# Mutations in a minibinder against an Echinostomatoidea glycosyltransferase

The target is N-acetyllactosaminide beta-1,6-N-acetylglucosaminyl-transferase from Echinostomatoidea, or possibly one domain of it.

Target sequence: MNNREQFDWYKGSFLTALSREFVKFMFTNPNALELIESMRRESEQRKVQDELLFSTLAFNPHLGAPGACLHAHRHNSSDPRSWFLARFVNWNASNCPSGYAVHGVCIFGAGDVPILIRQPHLMANKFFWDFQPVAYACMEYWLVKRLRYEKAYRVLHPSFDRRLYANLYCSSDHI

Starting binder: MKRVRVSQLDDVVFVSVDEDTKKGRSRTLIMIVSEEDANLDLSDEDKELLQELAELLSDLFGYEIVN

Folding the sequences together gives this model.
Amino acid sequence: MNNREQFDWYKGSFLTALSREFVKFMFTNPNALELIESMRRESEQRKVQDELLFSTLAFNPHLGAPGACLHAHRHNSSDPRSWFLARFVNWNASNCPSGYAVHGVCIFGAGDVPILIRQPHLMANKFFWDFQPVAYACMEYWLVKRLRYEKAYRVLHPSFDRRLYANLYCSSDHI
Amino acid sequence: MKRVRVSQLDDVVFVSVDEDTKKGRSRTLIMIVSEEDANLDLSDEDKELLQELAELLSDLFGYEIVN
Repeated sequence: MNNREQFDWYKGSFLTALSREFVKFMFTNPNALELIESMRRESEQRKVQDELLFSTLAFNPHLGAPGACLHAHRHNSSDPRSWFLARFVNWNASNCPSGYAVHGVCIFGAGDVPILIRQPHLMANKFFWDFQPVAYACMEYWLVKRLRYEKAYRVLHPSFDRRLYANLYCSSDHI
Repeated sequence: MKRVRVSQLDDVVFVSVDEDTKKGRSRTLIMIVSEEDANLDLSDEDKELLQELAELLSDLFGYEIVN
């Protein structure tokens, strides 16, 4: 493996989901270690963007990251195969169920809970500590309930739509 | 400032990110989903790997690690 492989920088969400194998790769692979060391050296002189690390490793397949996407696809809200399913955000700020939005993003309140439990995403953002904290508490209870179901029955909770994930572009077009 | 939190409730380990904003401190809800068909428990190796990741993020980006 050539530790001096050229790659393109990609900017993406820091709040994402990584497999165990991907994380192990970050700490063991010479290309990953070289990328990380380059960022560490730059961080000594100037602030480094956190949004570059995971996306750059994921969208340069020749670096060897497990599950790296072979072809980058632009997000298109009309094409579910291009959706970002790691994190749910409600961008419809004029119609937030909570009545509260910051910088174009809805802040979740109690009225959002019925919507959130139906979302296929792994994470949800944004909650504020001091705004209707029952919403966050309800979602934690829901996650514990799902985990207990899966542990008790040894199957995924039926509310989780595995097929939506399987149909993403990068789920079939990866290394 | 973003804070990376590694926390544990019984056999479930959470990684979460809090961020201070002008309107208050935001919190991202993170759900960990196991892909193993029968094993939802994190091994000691998995817990060490998560701690190493949190430490890397702190080193690279200046995040505070909290428990």

All structures here are computer models, and every effect on binding is predicted from them rather than measured.

Round 1. T28N/L49A changes binder loop residue Thr28, which touches target Leu15 and hydrogen-bonds to Asn125, and helix residue Leu49, which lies against target Val23, Lys24 and Phe27. Computed binding is essentially unchanged, and the starting binder remains the working design. Asn28 keeps Leu15 but loses Asn125, while Ala49 only grazes Val23 and Phe27. A new contact between binder Ile32 and target Arg20 may offset these losses.

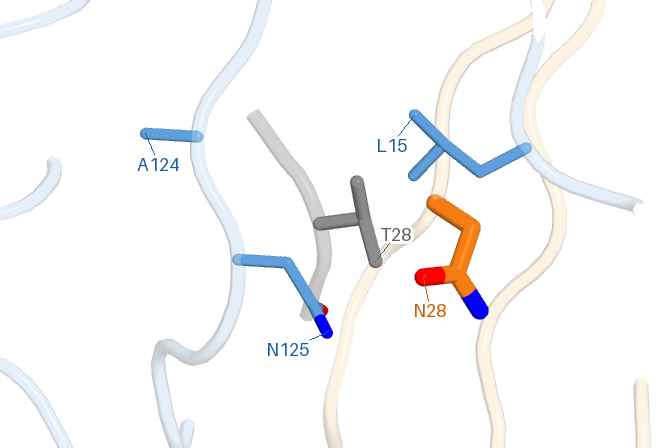
T28N with target Leu15, Ala124 and Asn125, showing the old side chain in gray, the new one in orange and target residues in blue. The close-ups each come from a single predicted structure, whose polar contacts are dashed; the discussion ignores those that don't recur across predictions.

Round 2. K23L/M31Q alters two binder loop residues: Lys23, resting on target Val102 and Phe128, and Met31, touching target Leu143. The modelled interface holds level, and neither mutation is kept. Leu23 makes the same contacts as lysine, suggesting that they depend on hydrocarbon rather than positive charge. Gln31 finds no lasting partner.

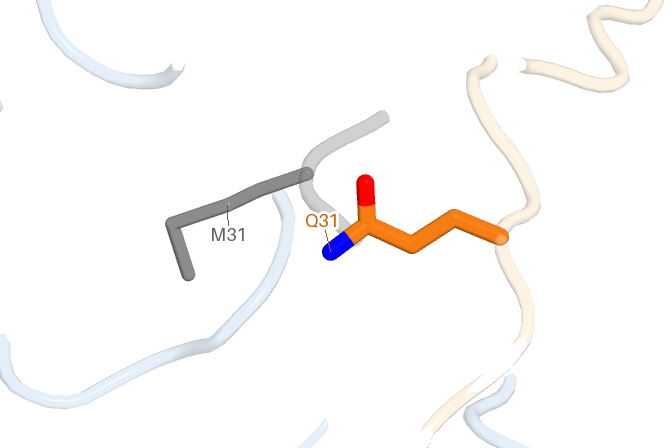
M31Q, with the old binder laid onto the new pose and no target residue near enough to draw.

Round 3. T28Q/L56E/F61M replaces Thr28, beside target Leu15 and Asn125, and two residues of the binder helix. Leu56 covers target Phe27 and Ile36, and Phe61 sits among target Met39, Val48, Gln49, Asp50 and Leu53. Computed binding goes down, and the set is dropped. The binder cannot be placed reliably, so its new contacts are unknown. A charge against nonpolar residues or the missing aromatic ring could be responsible.

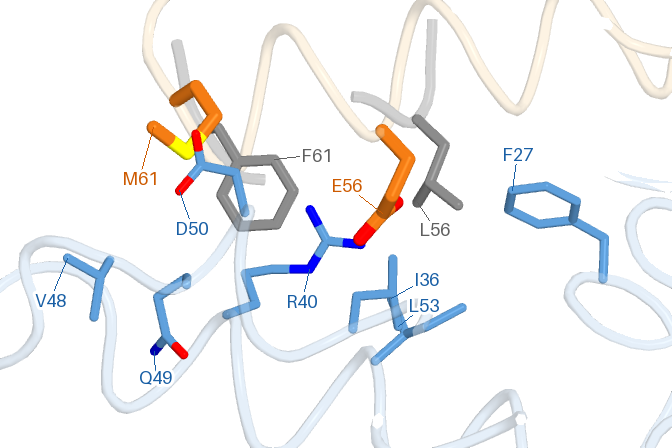
F61M and L56E with target Phe27, Ile36, Arg40, Val48, Gln49, Asp50 and Leu53.

Round 4. F61L changes only the binder ring lodged between target Met39, Val48, Gln49, Asp50 and Leu53. The modelled interface deteriorates, and Phe61 stays. Again the model settles on no dependable arrangement. Since leucine is also hydrophobic, the site probably needs the size and flat shape of the ring.

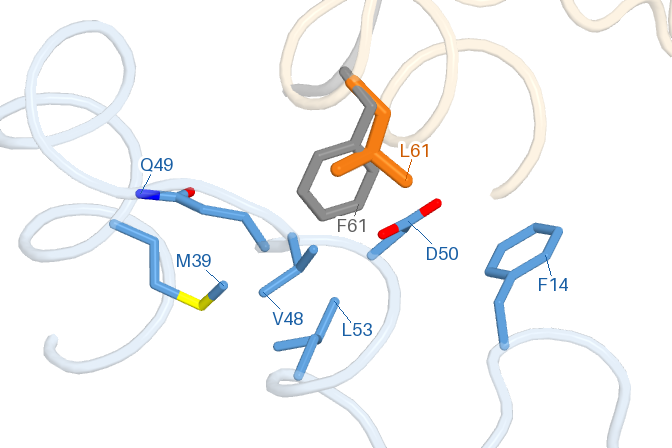
F61L with target Phe14, Met39, Val48, Gln49, Asp50 and Leu53.

Round 5. R27H falls in the binder's third strand, where Arg27 pairs backbones with target Phe127, lies against Trp129 and Tyr136, and hydrogen-bonds to the latter. Computed binding hardly moves, and the mutation is not adopted. His27 merely brushes target Asn125, and binder Leu29 loses its backbone bond to target Ala124. The contacts do not explain why this costs so little.

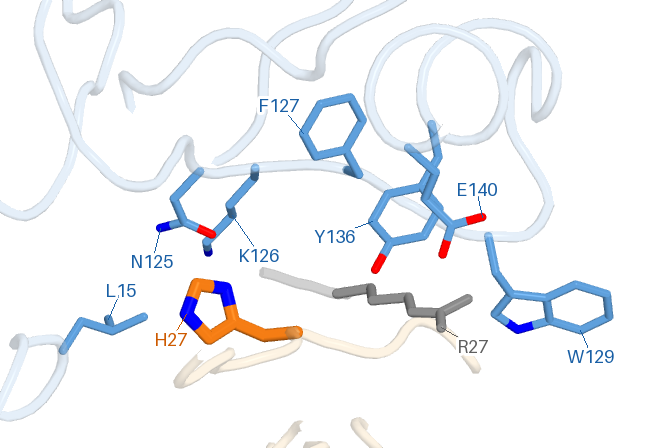
R27H with target Leu15, Asn125, Lys126, Phe127, Trp129, Tyr136 and Glu140.

Round 6. M31R puts a positive charge where binder Met31 meets target Leu143. The modelled interface is neither better nor worse, so the working design stands. Arg31 skims target Thr16, Ala17 and Leu18, while contacts elsewhere are both gained and lost. As with glutamine, the tolerance suggests that Met31 contributes little at this stage.

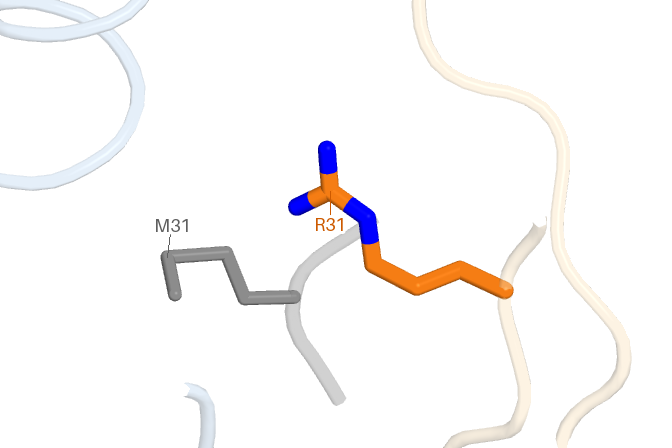
M31R, with the old binder laid onto the new pose and no target residue within drawing range.

Round 7. T28Q, now on its own, lengthens the binder residue that touches target Leu15 and hydrogen-bonds to Asn125. Computed binding goes up, and this becomes the working design. Gln28 retains only Leu15, but binder Leu9, Asp10 and Val17 gain contacts with target Glu140, Val144 and Phe14, respectively. The shorter asparagine also kept Leu15, with no predicted gain alongside L49A, so the benefit may come from a resettling of the binder. The helix mutations now look the likelier cause of the round 3 result.

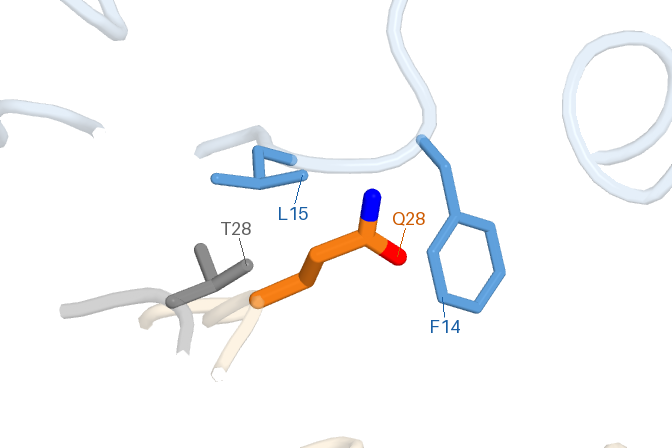
T28Q with target Phe14 and Leu15, the old binder laid onto the new pose.

Round 8. L29M changes the next binder residue, which in the working design only grazes target Leu15, Thr16 and Met123. The modelled interface improves, and the mutation is carried forward. Met29 rests against Met123 and forms a backbone hydrogen bond with Thr16, while binder Met31 reaches target Ala17. An unbranched, flexible side chain may let the loop lie closer to the target strand.

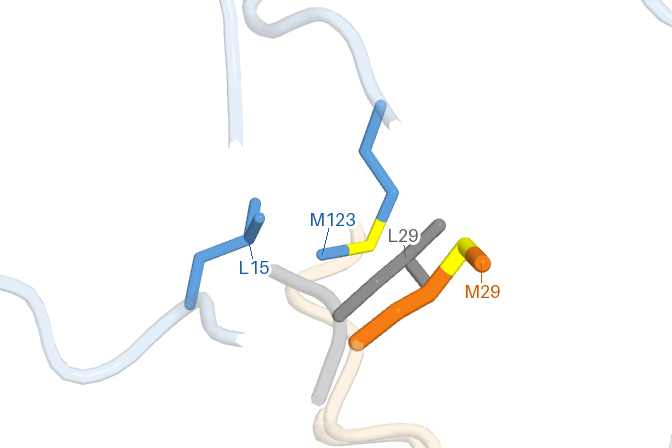
L29M with target Leu15 and Met123.

Round 9. L49S substitutes a small polar residue for the binder leucine on target Val23, Lys24 and Phe27. Computed binding goes down, so Leu49 is retained. Ser49 scarcely reaches Val23 and Phe27, binder Met29 loses its bond to target Thr16, and binder Glu35 approaches the like-charged target Glu21. Alanine was tolerated in round 1, so a hydroxyl may suit this patch less than small size alone does, although the surrounding designs differ.

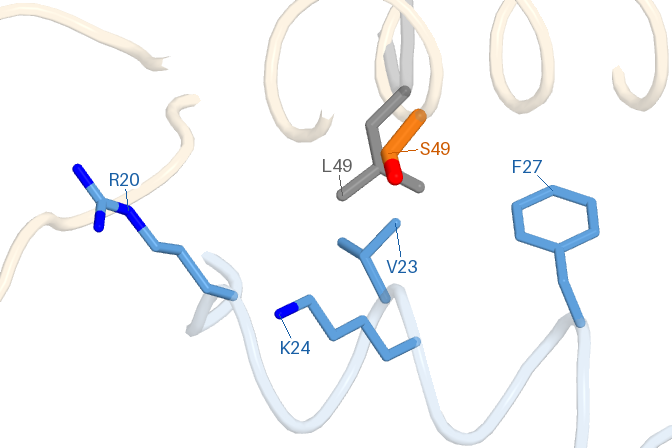
L49S with target Arg20, Val23, Lys24 and Phe27.

Round 10. I32V trims a binder loop residue that contacts target Arg20 and Val23. Computed binding stays about level, and Ile32 remains. Val32 reaches both partners, so the extra carbon appears dispensable.

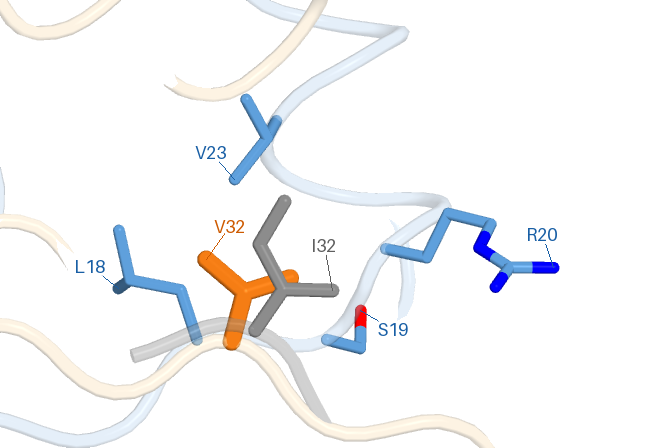
I32V with target Leu18, Ser19, Arg20 and Val23.

Round 11. K23H/D46E/L56Q changes binder Lys23 on target Val102 and Phe128, Asp46 in its salt bridge with target Arg20, and Leu56 on target Phe27 and Ile36. The modelled interface deteriorates sharply, and the set is discarded. His23 keeps its partners and Glu46 keeps the salt bridge. Gln56 still touches Phe27 but trades Ile36 for a hydrogen bond to target Arg40, and binder Met29 loses target Thr16 and Met123. A polar residue at 56 is a plausible cause, as in round 3, but neither round isolates it.

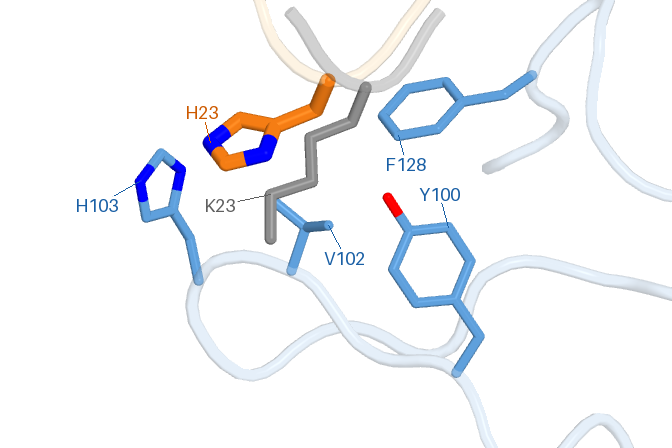
K23H with target Tyr100, Val102, His103 and Phe128.

Round 12. N39F enlarges a binder loop residue in only faint contact with target Glu150 and Lys151. Computed binding shows no real change, and the mutation is left out. Phe39 lies against target Arg154, while binder Leu60 loses target Ile36. A ring at this charged margin seems to add little.

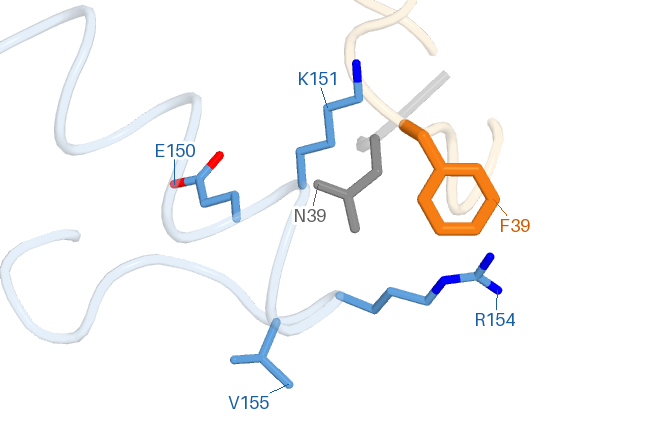
N39F with target Glu150, Lys151, Arg154 and Val155.

Round 13. K23E/M31L reverses the charge of binder Lys23, on target Val102 and Phe128, and replaces Met31, which now bonds to the backbone of target Thr16 and Leu18 and touches Ala17 and Met123. The modelled interface improves, and both mutations enter the working design. Leu31 preserves the methionine's contacts. Glu23 keeps its partners and adds a backbone-mediated hydrogen bond with target Tyr100, while binder Ser26 and Leu53 gain target Lys126 and Met26. These additions may explain the gain, which cannot be assigned to either mutation alone.

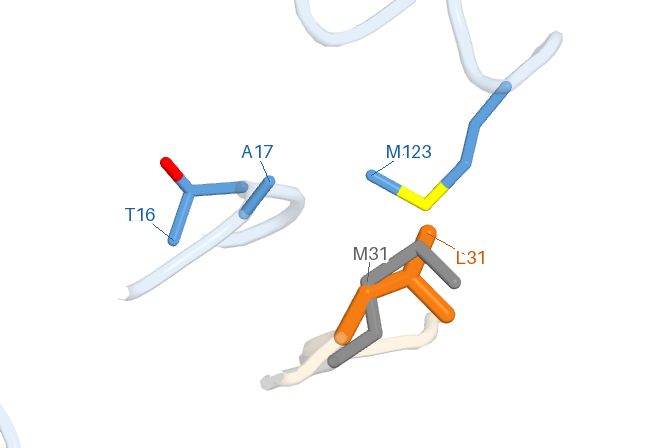
M31L with target Thr16, Ala17 and Met123.

Round 14. I32L/E36L involves binder Ile32, against target Arg20 and Val23, and Glu36, a loop residue with no consistent partner. Computed binding goes up, and both are kept. Leu32 holds only Arg20, and Leu36 just brushes target Leu156. A salt bridge forms between binder Asp10 and target Lys151, but one between binder Glu45 and target Lys24 disappears. The contacts offer no clear explanation.

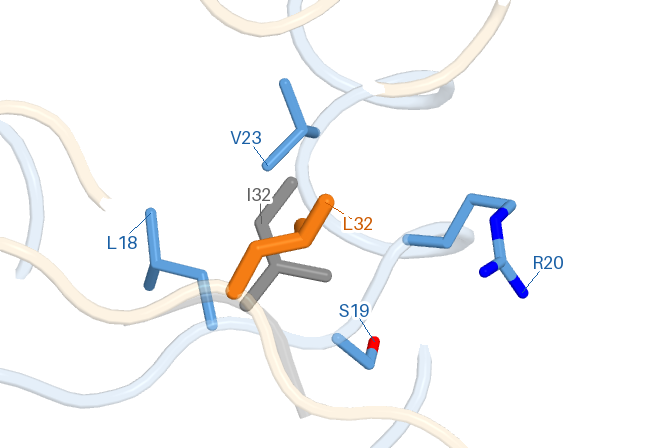
I32L with target Leu18, Ser19, Arg20 and Val23.

Round 15. K2A/D46S removes the charges of binder Lys2 and Asp46, which form salt bridges with target Asp50 and Arg20, respectively. The modelled interface deteriorates, and the pair is dropped. Ala2 has no stable contact, and Ser46 hardly reaches Arg20. The binder also shifts: its Leu9 leaves target Glu140, Leu143 and Val144, while its Asp11 and Val13 pair with the backbone of target Arg20 and Leu18. The lost salt bridges are a likely cost, though their shares are unknown.

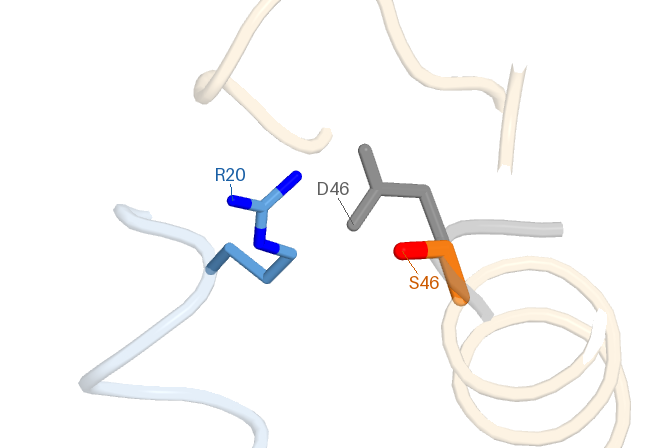
D46S with target Arg20.

Round 16. V17A/D18E/V33K changes binder Val17 and Asp18 in the second strand, the former on target Phe14 and the latter just reaching Trp129. It also replaces loop residue Val33, which touches target Ala17 and bonds to the Leu18 backbone. Computed binding goes up, and all three join the working design. The longer Glu18 lies against Trp129, whereas Ala17 only skims target Phe14 and Leu15, and Lys33 grazes target Arg146. The binder shifts much as in round 15, with its second strand taking over the pairing with target Leu18. The shift alone therefore does not ensure a gain. It may help here because Asp46 still holds target Arg20, but no single mutation can be credited.

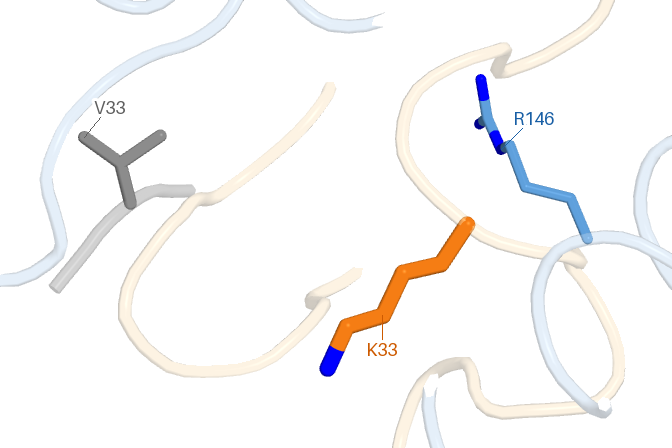
V33K with target Arg146, the old binder laid onto the new pose.

Round 17. F61R puts a charged side chain in place of the binder ring, now surrounded by target Phe14, Met39, Gln49, Asp50 and Leu53. Computed binding goes down, and Phe61 is retained. Arg61 forms a salt bridge with Asp50 but gives up the other partners, and binder Tyr63 loses its hydrogen bond to Asp50. Like leucine, arginine apparently cannot fill the site as the ring does.

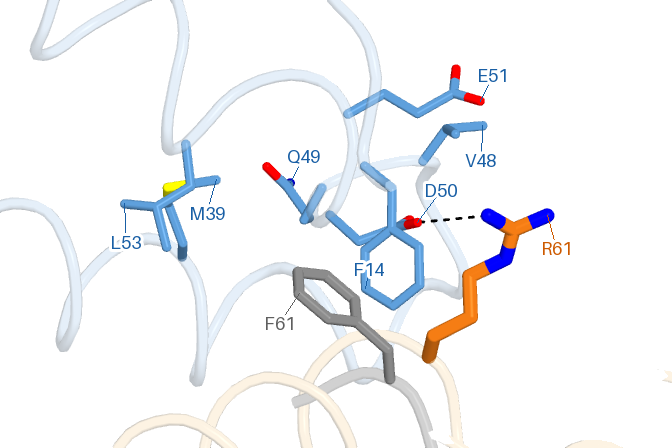
F61R with target Phe14, Met39, Val48, Gln49, Asp50, Glu51 and Leu53.

The best design overall comes from round 16 and carries V17A/D18E/K23E/T28Q/L29M/M31L/I32L/V33K/E36L. Its interface is modelled with confidence, and its computed binding is far above that of the starting binder.

Final binder: MKRVRVSQLDDVVFVSAEEDTKEGRSRQMILLKSELDANLDLSDEDKELLQELAELLSDLFGYEIVN

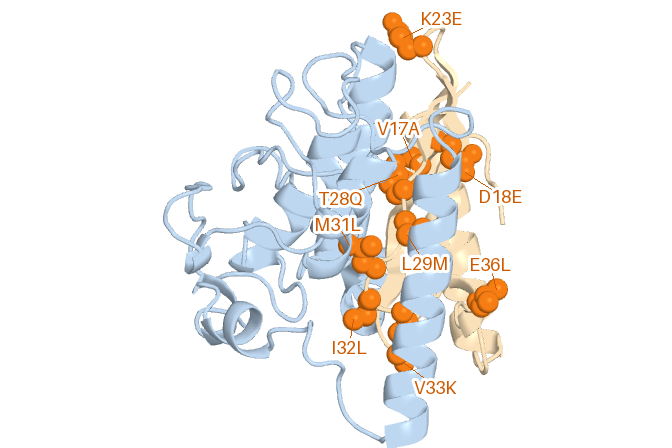
The final complex, with the target in pale blue, the binder in pale orange and side chains that differ from the start as orange spheres.

Against this target, the predictions favor a helix with a nonpolar face. Phenylalanine at binder position 61, among target Phe14, Met39 and Leu53, has the clearest support. Leucines at 49, 53, 56, 57 and 60 cover the target surface from Val23 and Phe27 to Met39 and Phe54. At the edges, binder Asp46 pairs with target Arg20, and binder Tyr63 hydrogen-bonds to target Asp50.

The predictions also favor backbone pairing along two target segments: binder residues 11 to 15 with target Thr16 to Arg20, and binder residues 25 to 32 with target Leu122 to Trp129. Long, flexible side chains are preferred at binder 28 and 29. In the final model, Gln28 hydrogen-bonds to target Asn125, and Met29 sits among target Phe127, Tyr136, Met139 and Leu143. Binder positions 23, 27, 31 and 32 appear more tolerant. The models argue against replacing Phe61, even to gain a salt bridge, and against serine at 49. Less certainly, since these changes came only in combination, they disfavor polar residues at 56 and removing the charges at 2 and 46 together.